# Editing a minibinder against endonuclease YhcR

The target is endonuclease YhcR from Alphaproteobacteria: MRRFLILLAALAIALPAQAEPWPVCRRGQPSAACVVDGDTLWLAGEKIRLADIDAPEASHPACDAERHLAAAATAALARILGSGLLTLTRTSRDRYGRTLARVSVAGQDVGAEMVRRGLARDWPGRKVNWCRG

The starting binder, our first working design, is: QSELEELERTYRAIYNYYQKLLEKLKKLQASGGDSAADREKEAALQQAIQRMMQLMYQVMMQIEAALQQ

Co-folded model of the target and the binder:
Amino acid sequence: MRRFLILLAALAIALPAQAEPWPVCRRGQPSAACVVDGDTLWLAGEKIRLADIDAPEASHPACDAERHLAAAATAALARILGSGLLTLTRTSRDRYGRTLARVSVAGQDVGAEMVRRGLARDWPGRKVNWCRG
Amino acid sequence: QSELEELERTYRAIYNYYQKLLEKLKKLQASGGDSAADREKEAALQQAIQRMMQLMYQVMMQIEAALQQ
């Protein structure tokens, strides 16, 4: 006879949900929750620029070093955003329709973490040339 | 509480976008198209809708926690 009692409960061990990185935004896809670059993301059709930091330029990098850092910054932001509970504190909008906001994940300021990893710089602050060796 | 106000703004933004995605999906399905591009577009909309539902749940949990402080 089949025994269904065998262990529905035993196999129902509640494993913690694993964090999934946010995807990188794709042209022609919904702007639901995705990363544009190291300081810009989309959430629910709202384009959000991380306040107080400046990341390497992904669209028009000035050199190969900046291009590589921009890719690293984009990947890091995607992982950080996917690692915990997201909160936003919106501050203003720029003339391009981006919302300037501070973003936290699990209580940690995302911008500060990006700076700590060397993938962004504080803004305003000392200018750094990403191409300077 | 300014934190609760920001959470409610975020929930409302996600909910409004979720509704827009549902409308787009309904229109795409009603058009009757079945090209590879139509199937890719439908899959992308369904994935985005699922993502918005997950985020709404996440934010609702944070709102509930904030209300118990």
């Amino acid at each position: 006879m089949r025994r269904f009692l065998i262990l529905l409960a035993a196999l129902a061990i509640a494993l913690p949900a694993q964090a999934e990185p946010w995807p990188v935004c794709r042209r022609g896809q919904p702007s639901a929750a995705c990363v544009v670059d190291g300081d810009t993301l989309w959430l629910a059709g709202e384009k959000i620029r991380l306040a107080d930091i400046d990341a390497p330029e992904a669209s028009h990098p000035a050199c190969d070093a900046e291009r590589h850092l921009a890719a690293a910054a984009t990947a890091a932001l995607a992982r950080i955003l996917g690692s915990g509970l997201l909160t936003l504190t919106r501050t203003s909008r720029d003339r391009y329709g981006r919302t300037l906001a501070r973003v936290s994940v699990a209580g940690q300021d995302v911008g500060a973490e990006m700076v700590r990893r060397g993938l962004a710089r504080d803004w305003p602050g000392r200018k750094v040339n990403w191409c300077r060796g | 509480q300014s934190e609760l106000e920001e959470l409610e703004r975020t929930y409302r933004a996600i909910y409004n976008y979720y509704q827009k995605l549902l409308e787009k999906l309904k229109k795409l399905q009603a058009s009757g198209g079945d090209s590879a591009a139509d199937r890719e577009k439908e899959a992308a909309l369904q994935q985005a809708i699922q993502r918005m539902m997950q985020l709404m749940y996440q934010v609702m949990m944070q709102i509930e926690a904030a209300l118990q402080q």

Every structure and binding effect described here is computed rather than measured.

## L55->S

Predicted affinity falls sharply after L55->S, relative to the working design. The binder's L55, on helix 2, only grazes target A33 and L43, yet the serine mutant cannot be placed reliably on the target. Leucine may supply hydrophobic bulk that supports the interface or the binder's own fold.

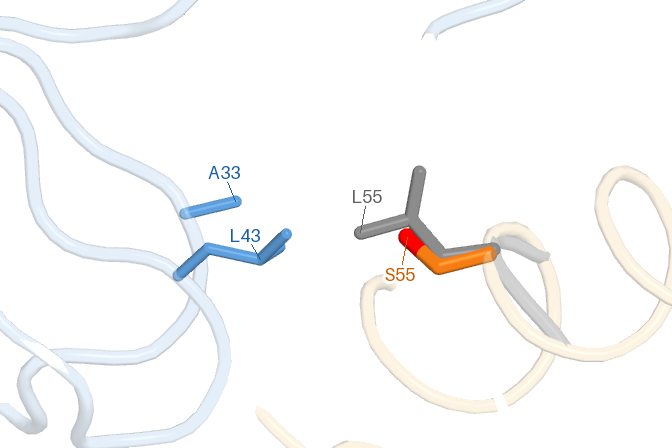
L55->S overlaid on the earlier pose near target A33 and L43, with the old side chain gray, the new one orange and target residues blue. In every panel, a dashed line is a polar contact in that particular model; the discussion ignores those that don't recur across predictions.

## R9->L

It would seem that R9->L leaves predicted affinity about where it was. On helix 1, the binder's R9 rests against target R90, while leucine hardly reaches it. Relief from two neighboring positive charges may offset the lost packing. The working design keeps R9.

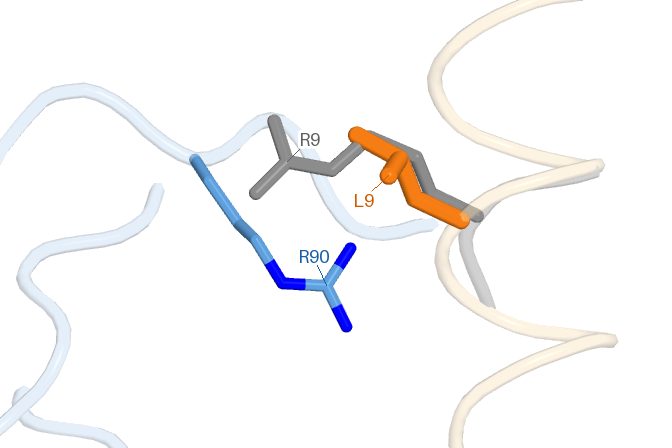
R9->L beside target R90.

## E6->L, R51->F and Q62->E

Compared with the working design, E6->L, R51->F and Q62->E produce far looser predicted binding. Originally, binder E6 forms a salt bridge with target R90, R51 lies against target A33, and Q62 hydrogen-bonds to the backbone of target L86. The mutant has no dependable bound structure, and the blame cannot be divided among its edits.

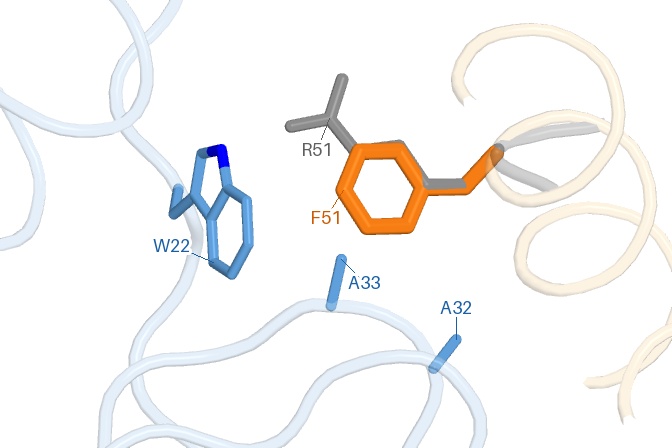
R51->F overlaid on the earlier pose near target W22, A32 and A33.

## E6->W, R9->S and Q62->M

Set E6->W, R9->S and Q62->M against the working design, and the predicted advantage goes heavily to the working design. The edits replace two partners of target R90 and the amide that bonds to target L86. Losing that polar chemistry may matter, but the mutant's placement is too uncertain to tell.

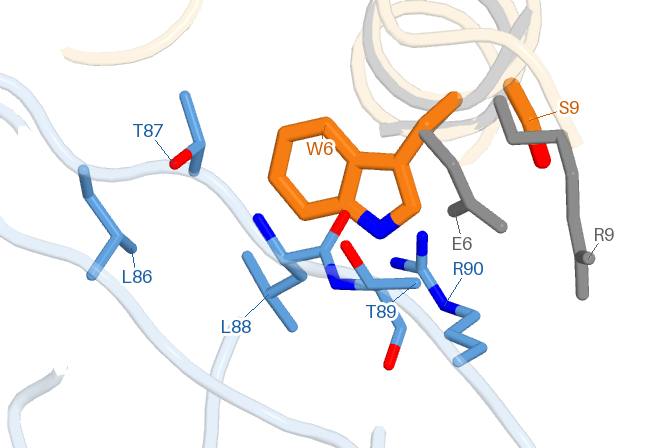
E6->W and R9->S overlaid on the earlier pose along target L86 through R90.

## E6->M, R9->V and L21->V

The binder is altered by E6->M, R9->V and L21->V, and its modelled grip loosens greatly. Beforehand, its E6 and R9 meet target R90, and its L21 covers target P30. Methionine cannot form a salt bridge and valine has less reach, although no trustworthy pose emerges to support either explanation.

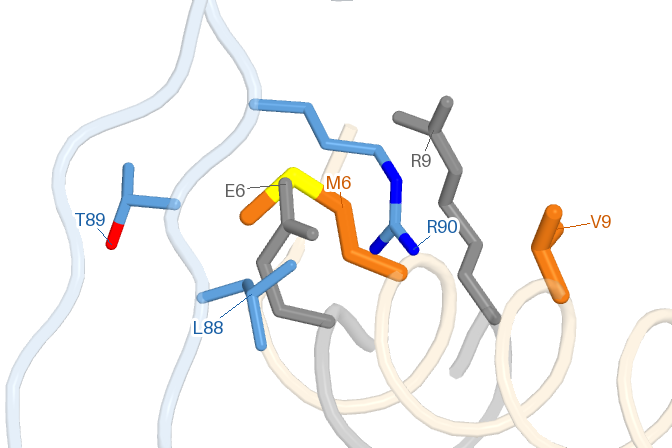
E6->M and R9->V near target L88, T89 and R90.

## A48->I

Predicted affinity drops steeply following A48->I. The binder's small A48, on helix 2, sits against target P30. Isoleucine also reaches target S31 and A32, but binder Y17 loses its packing there, and binder L21 comes away from target P30. The larger side chain appears to crowd out useful neighbors, so alanine stays.

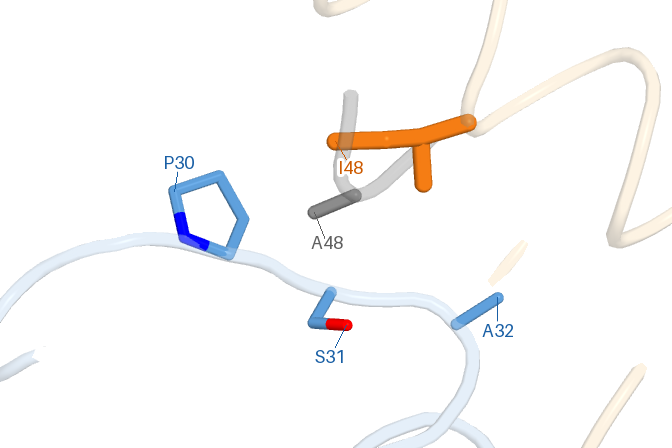
A48->I beside target P30, S31 and A32.

## A44->D

It would seem that A44->D leaves predicted affinity higher. The binder's A44, on helix 2, only brushes the target loop at Q29 and P30, whereas aspartate settles against Q29, whose amide plausibly suits a polar partner. Hydrogen bonds also appear elsewhere, from binder E6 to the backbone of target R90 and from binder Q62 to target T87. This mutant becomes the working design.

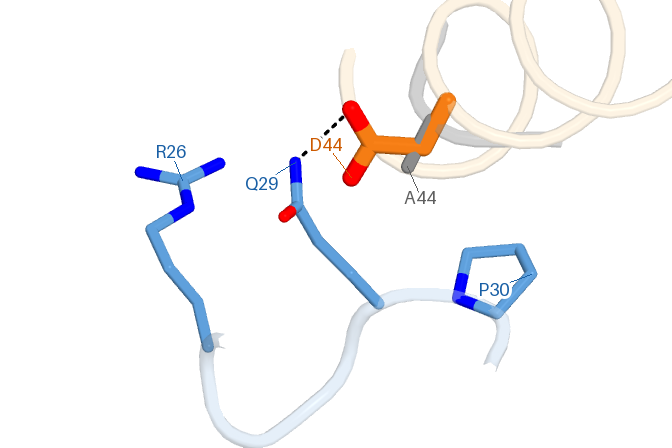
Binder A44->D near target R26, Q29 and P30.

## Q68->A

Compared with the new working design, Q68->A produces roughly equivalent predicted binding. Near the end of the binder's helix 2, neither side chain makes lasting contact with the target. The edit is not kept.

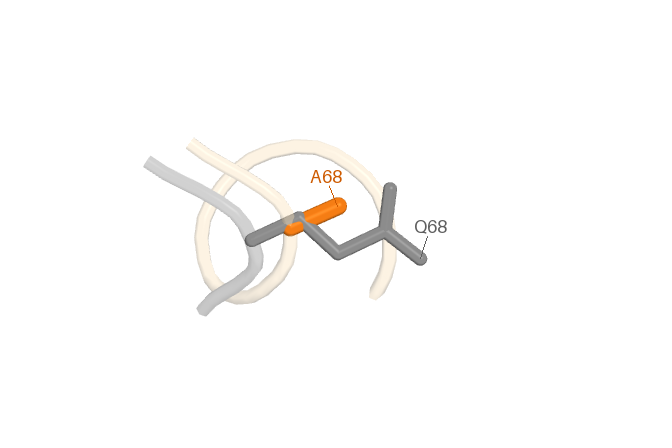
Q68->A, with no target residue close enough to draw.

## R51->I

R51->I versus the working design is close to a tie in predicted binding. The binder's arginine leans on target A33, while isoleucine just skims target A32 and A33. That packing seems to contribute little, though R51 stays.

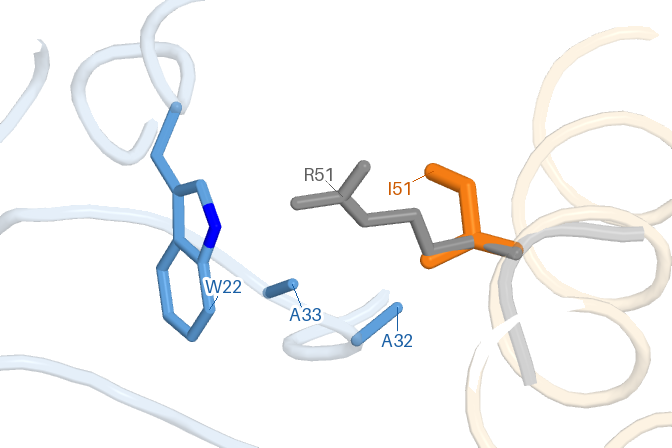
R51->I near target W22, A32 and A33.

## R9->D, Y17->M and L21->W

With R9->D, Y17->M and L21->W, the binder's predicted grip becomes much weaker, and no reliable pose is found. Binder Y17 normally spreads across target S31, A32, A44 and G45 and hydrogen-bonds to the S31 backbone. Methionine lacks both its ring and its hydroxyl, but the edits facing target R90 and P30 could also be responsible.

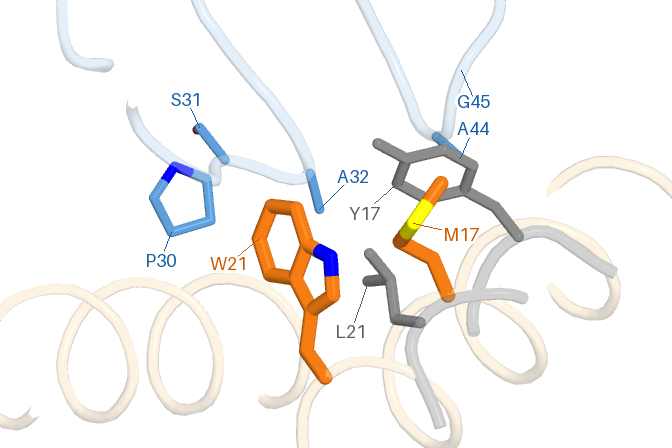
Y17->M and L21->W near target P30, S31, A32, A44 and G45.

## E6->Q, E40->Q and R51->M

Predicted affinity is roughly maintained following E6->Q, E40->Q and R51->M. Binder Q6 still touches target T89 and bonds to the backbone of target R90, suggesting that the lost salt bridge is dispensable here. Position 40 stays out of contact, and binder M51 reaches target P23 as well as A33. Meanwhile, binder L55 gains target W22 and binder I14 loses target A44. None of the edits is kept.

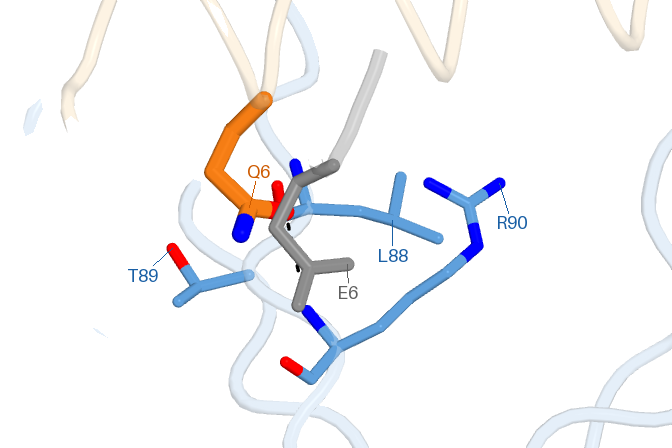
E6->Q beside target L88, T89 and R90.

## E40->D, Q58->V and Q62->D

Together, E40->D, Q58->V and Q62->D appear to leave predicted affinity far lower. Binder positions 58 and 62 still meet target L85, and position 40 remains off the interface. However, the shorter D62 loses the hydrogen bonds to target L86 and T87, and the binder shifts. Those bonds are a plausible cause, though this mutant does not isolate them.

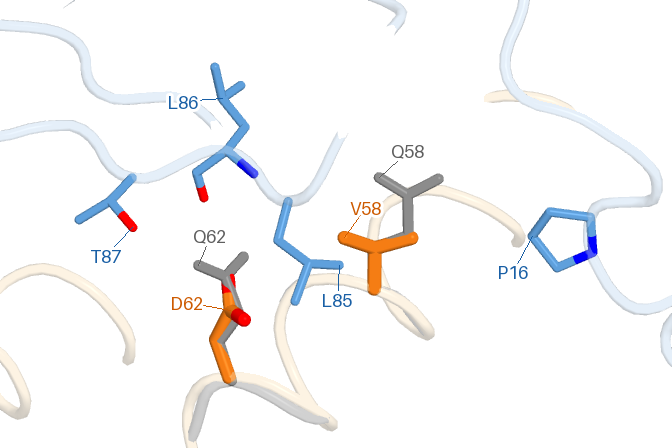
Q62->D and Q58->V near target P16, L85, L86 and T87, with the old binder overlaid on the new pose.

## L21->V, M52->V and L55->M

Relative to the working design, L21->V, M52->V and L55->M produce much looser modelled binding. Both valines fall short: binder V21 loses target P30, and V52 keeps target A32 but loses target A44. Binder M55 gains packing on target A32 and L43, and R51 on target A32, but Q62 loses its bond to target L86. The new contacts apparently cannot make up for the losses.

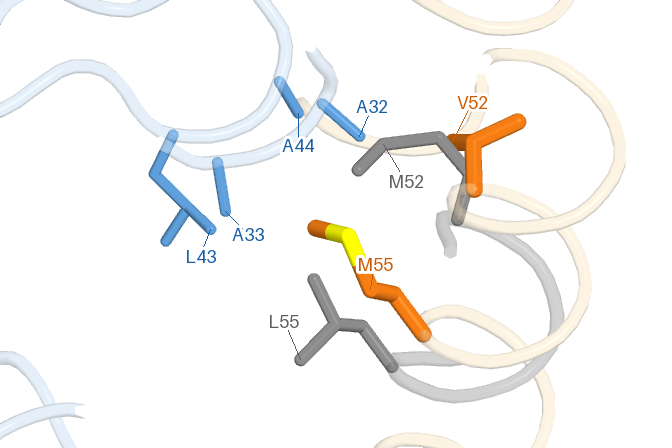
L55->M and M52->V near target A32, A33, L43 and A44.

## R51->P

Between R51->P and the working design, predicted binding is about even. Proline gives up the contact with target A33, and binder Q62 loses its bond to target T87, so neither seems essential. Proline usually strains a helix, though no clear penalty shows here. The working design is unchanged.

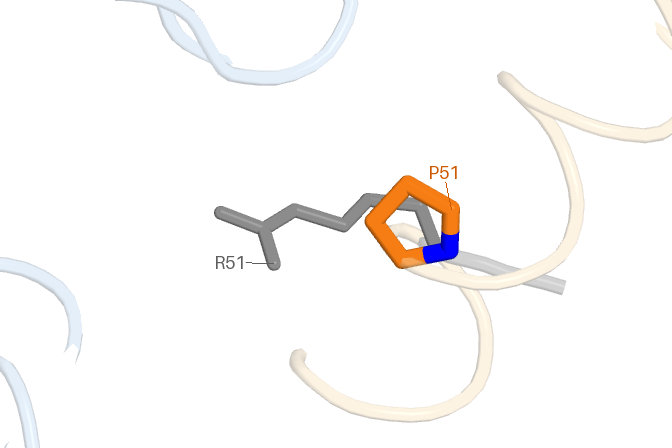
R51->P, with the old binder overlaid on the new pose and no target residue near enough to draw.

## E3->L, A13->R and L67->K

The binder is altered by E3->L, A13->R and L67->K, and its predicted grip tightens. On helix 1, A13 hardly reaches target A44, whereas R13 lies against target E46 and forms a salt bridge with it, despite the positive target R90 and R93 nearby. Binder L3 newly brushes target T87, position 67 remains out of contact, and E6 loses its bond to the backbone of target R90.

The new salt bridge is the likeliest explanation, but no mutant tests it alone. All three edits enter the working design.

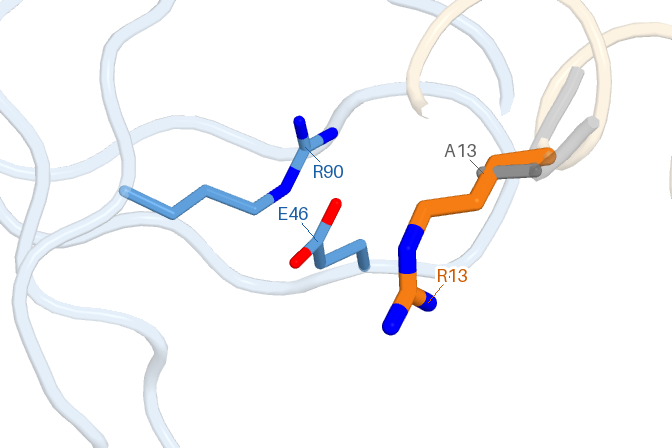
A13->R beside target E46 and R90.

## Y57->F

Predicted affinity holds about steady following Y57->F. Neither ring on the binder's helix 2 contacts the target consistently, so the hydroxyl seems to add little. The working design retains tyrosine.

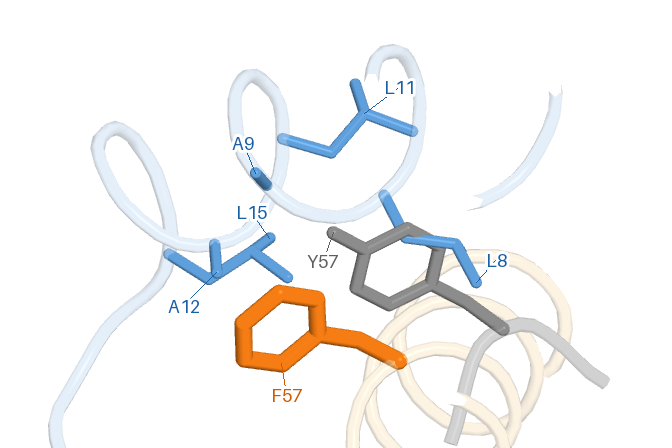
Y57->F with target L8, A9, L11, A12 and L15.

## L3->Q, I14->L and R51->Y

It would seem that L3->Q, I14->L and R51->Y leave predicted affinity much lower. Binder position 3 loses its light touch on target T87, and position 14 moves from target A44 to L43. Binder Y51 keeps target A33 and adds a hydrogen bond to target W22, while binder E6 regains its backbone bond to target R90. These contacts do not readily explain so large a loss.

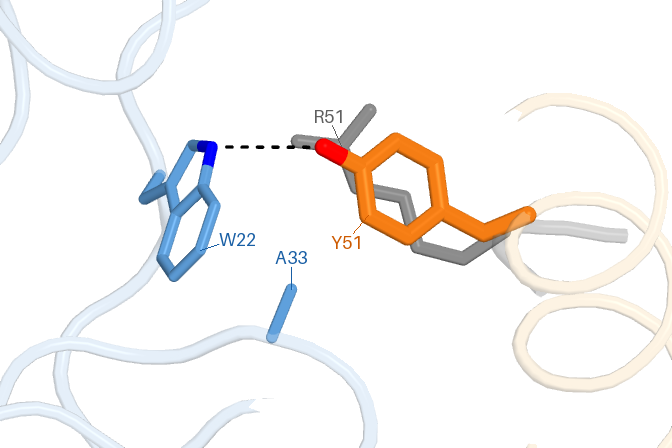
R51->Y beside target W22 and A33.

## Q62->R

Compared with the working design, Q62->R produces looser predicted binding. Arginine preserves the packing on target L85 and the hydrogen bond to target T87, but loses the bond to the backbone of target L86. Glutamine's amide probably fits this strand better, and it stays.

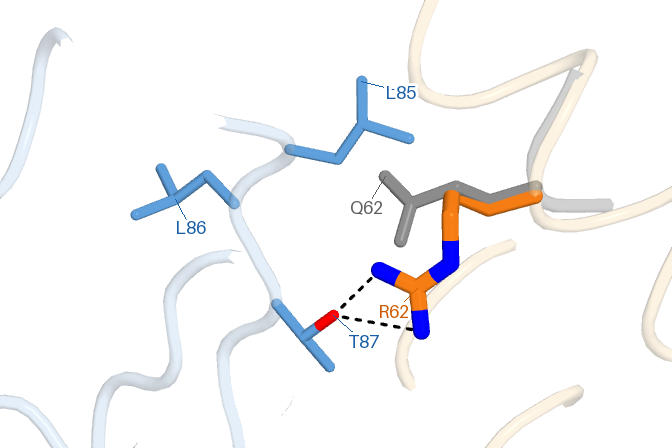
Q62->R beside target L85, L86 and T87.

## L55->V

L55->V versus the working design gives the predicted advantage to the working design. Leucine lightly touches target A33 and L43, while valine grazes only L43. As with serine, a smaller side chain fares worse, suggesting that leucine's bulk matters more than its sparse contacts imply.

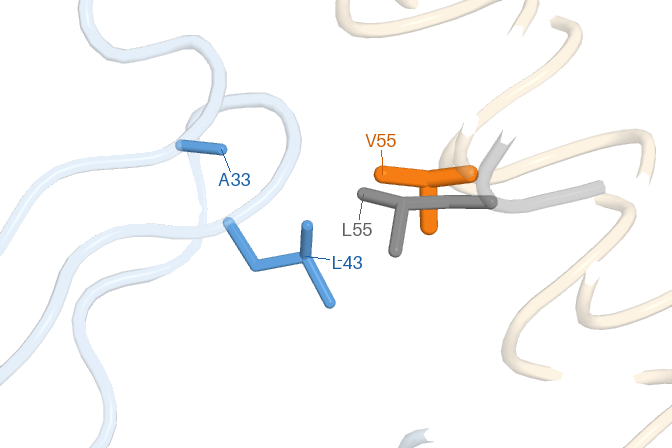
L55->V near target A33 and L43.

## The design with E3->L, A13->R, A44->D and L67->K

The best design overall is: QSLLEELERTYRRIYNYYQKLLEKLKKLQASGGDSAADREKEADLQQAIQRMMQLMYQVMMQIEAAKQQ

It carries these four edits and is predicted to bind far better than the starting binder, with a confidently modelled interface.

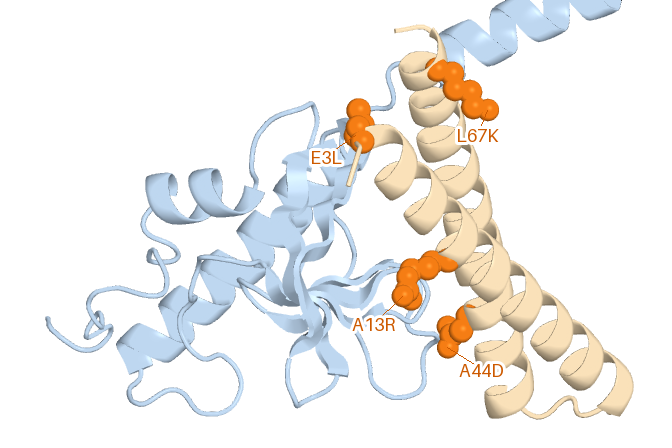
The final complex, with the target pale blue, the binder pale orange and side chains that differ from the start as orange spheres.

## What this target wants from a binder

Along the target's strands, the predictions favor well-placed polar side chains. Glutamine at binder position 62 bonds to target L86 and T87, and joins Q58 against target L85. Binder E6 and T10 engage target R90, with glutamine apparently acceptable at position 6. Arginine at 13 pairs with target E46, though its benefit appears only alongside other edits.

Around the target's loops, the predictions favor aspartate at binder position 44, which hydrogen-bonds to target Q29 in the final model, and a small alanine at 48. Binder I14, Y17, L21 and M52 supply hydrophobic and aromatic packing, although they are only ever edited in groups. Binder positions 9, 51, 57 and 68 tolerate the single edits tried.

The predictions argue against crowding position 48, shrinking L55 or giving up Q62's bond to the target backbone. Extra contacts alone do not ensure better predicted binding, especially when they displace existing ones.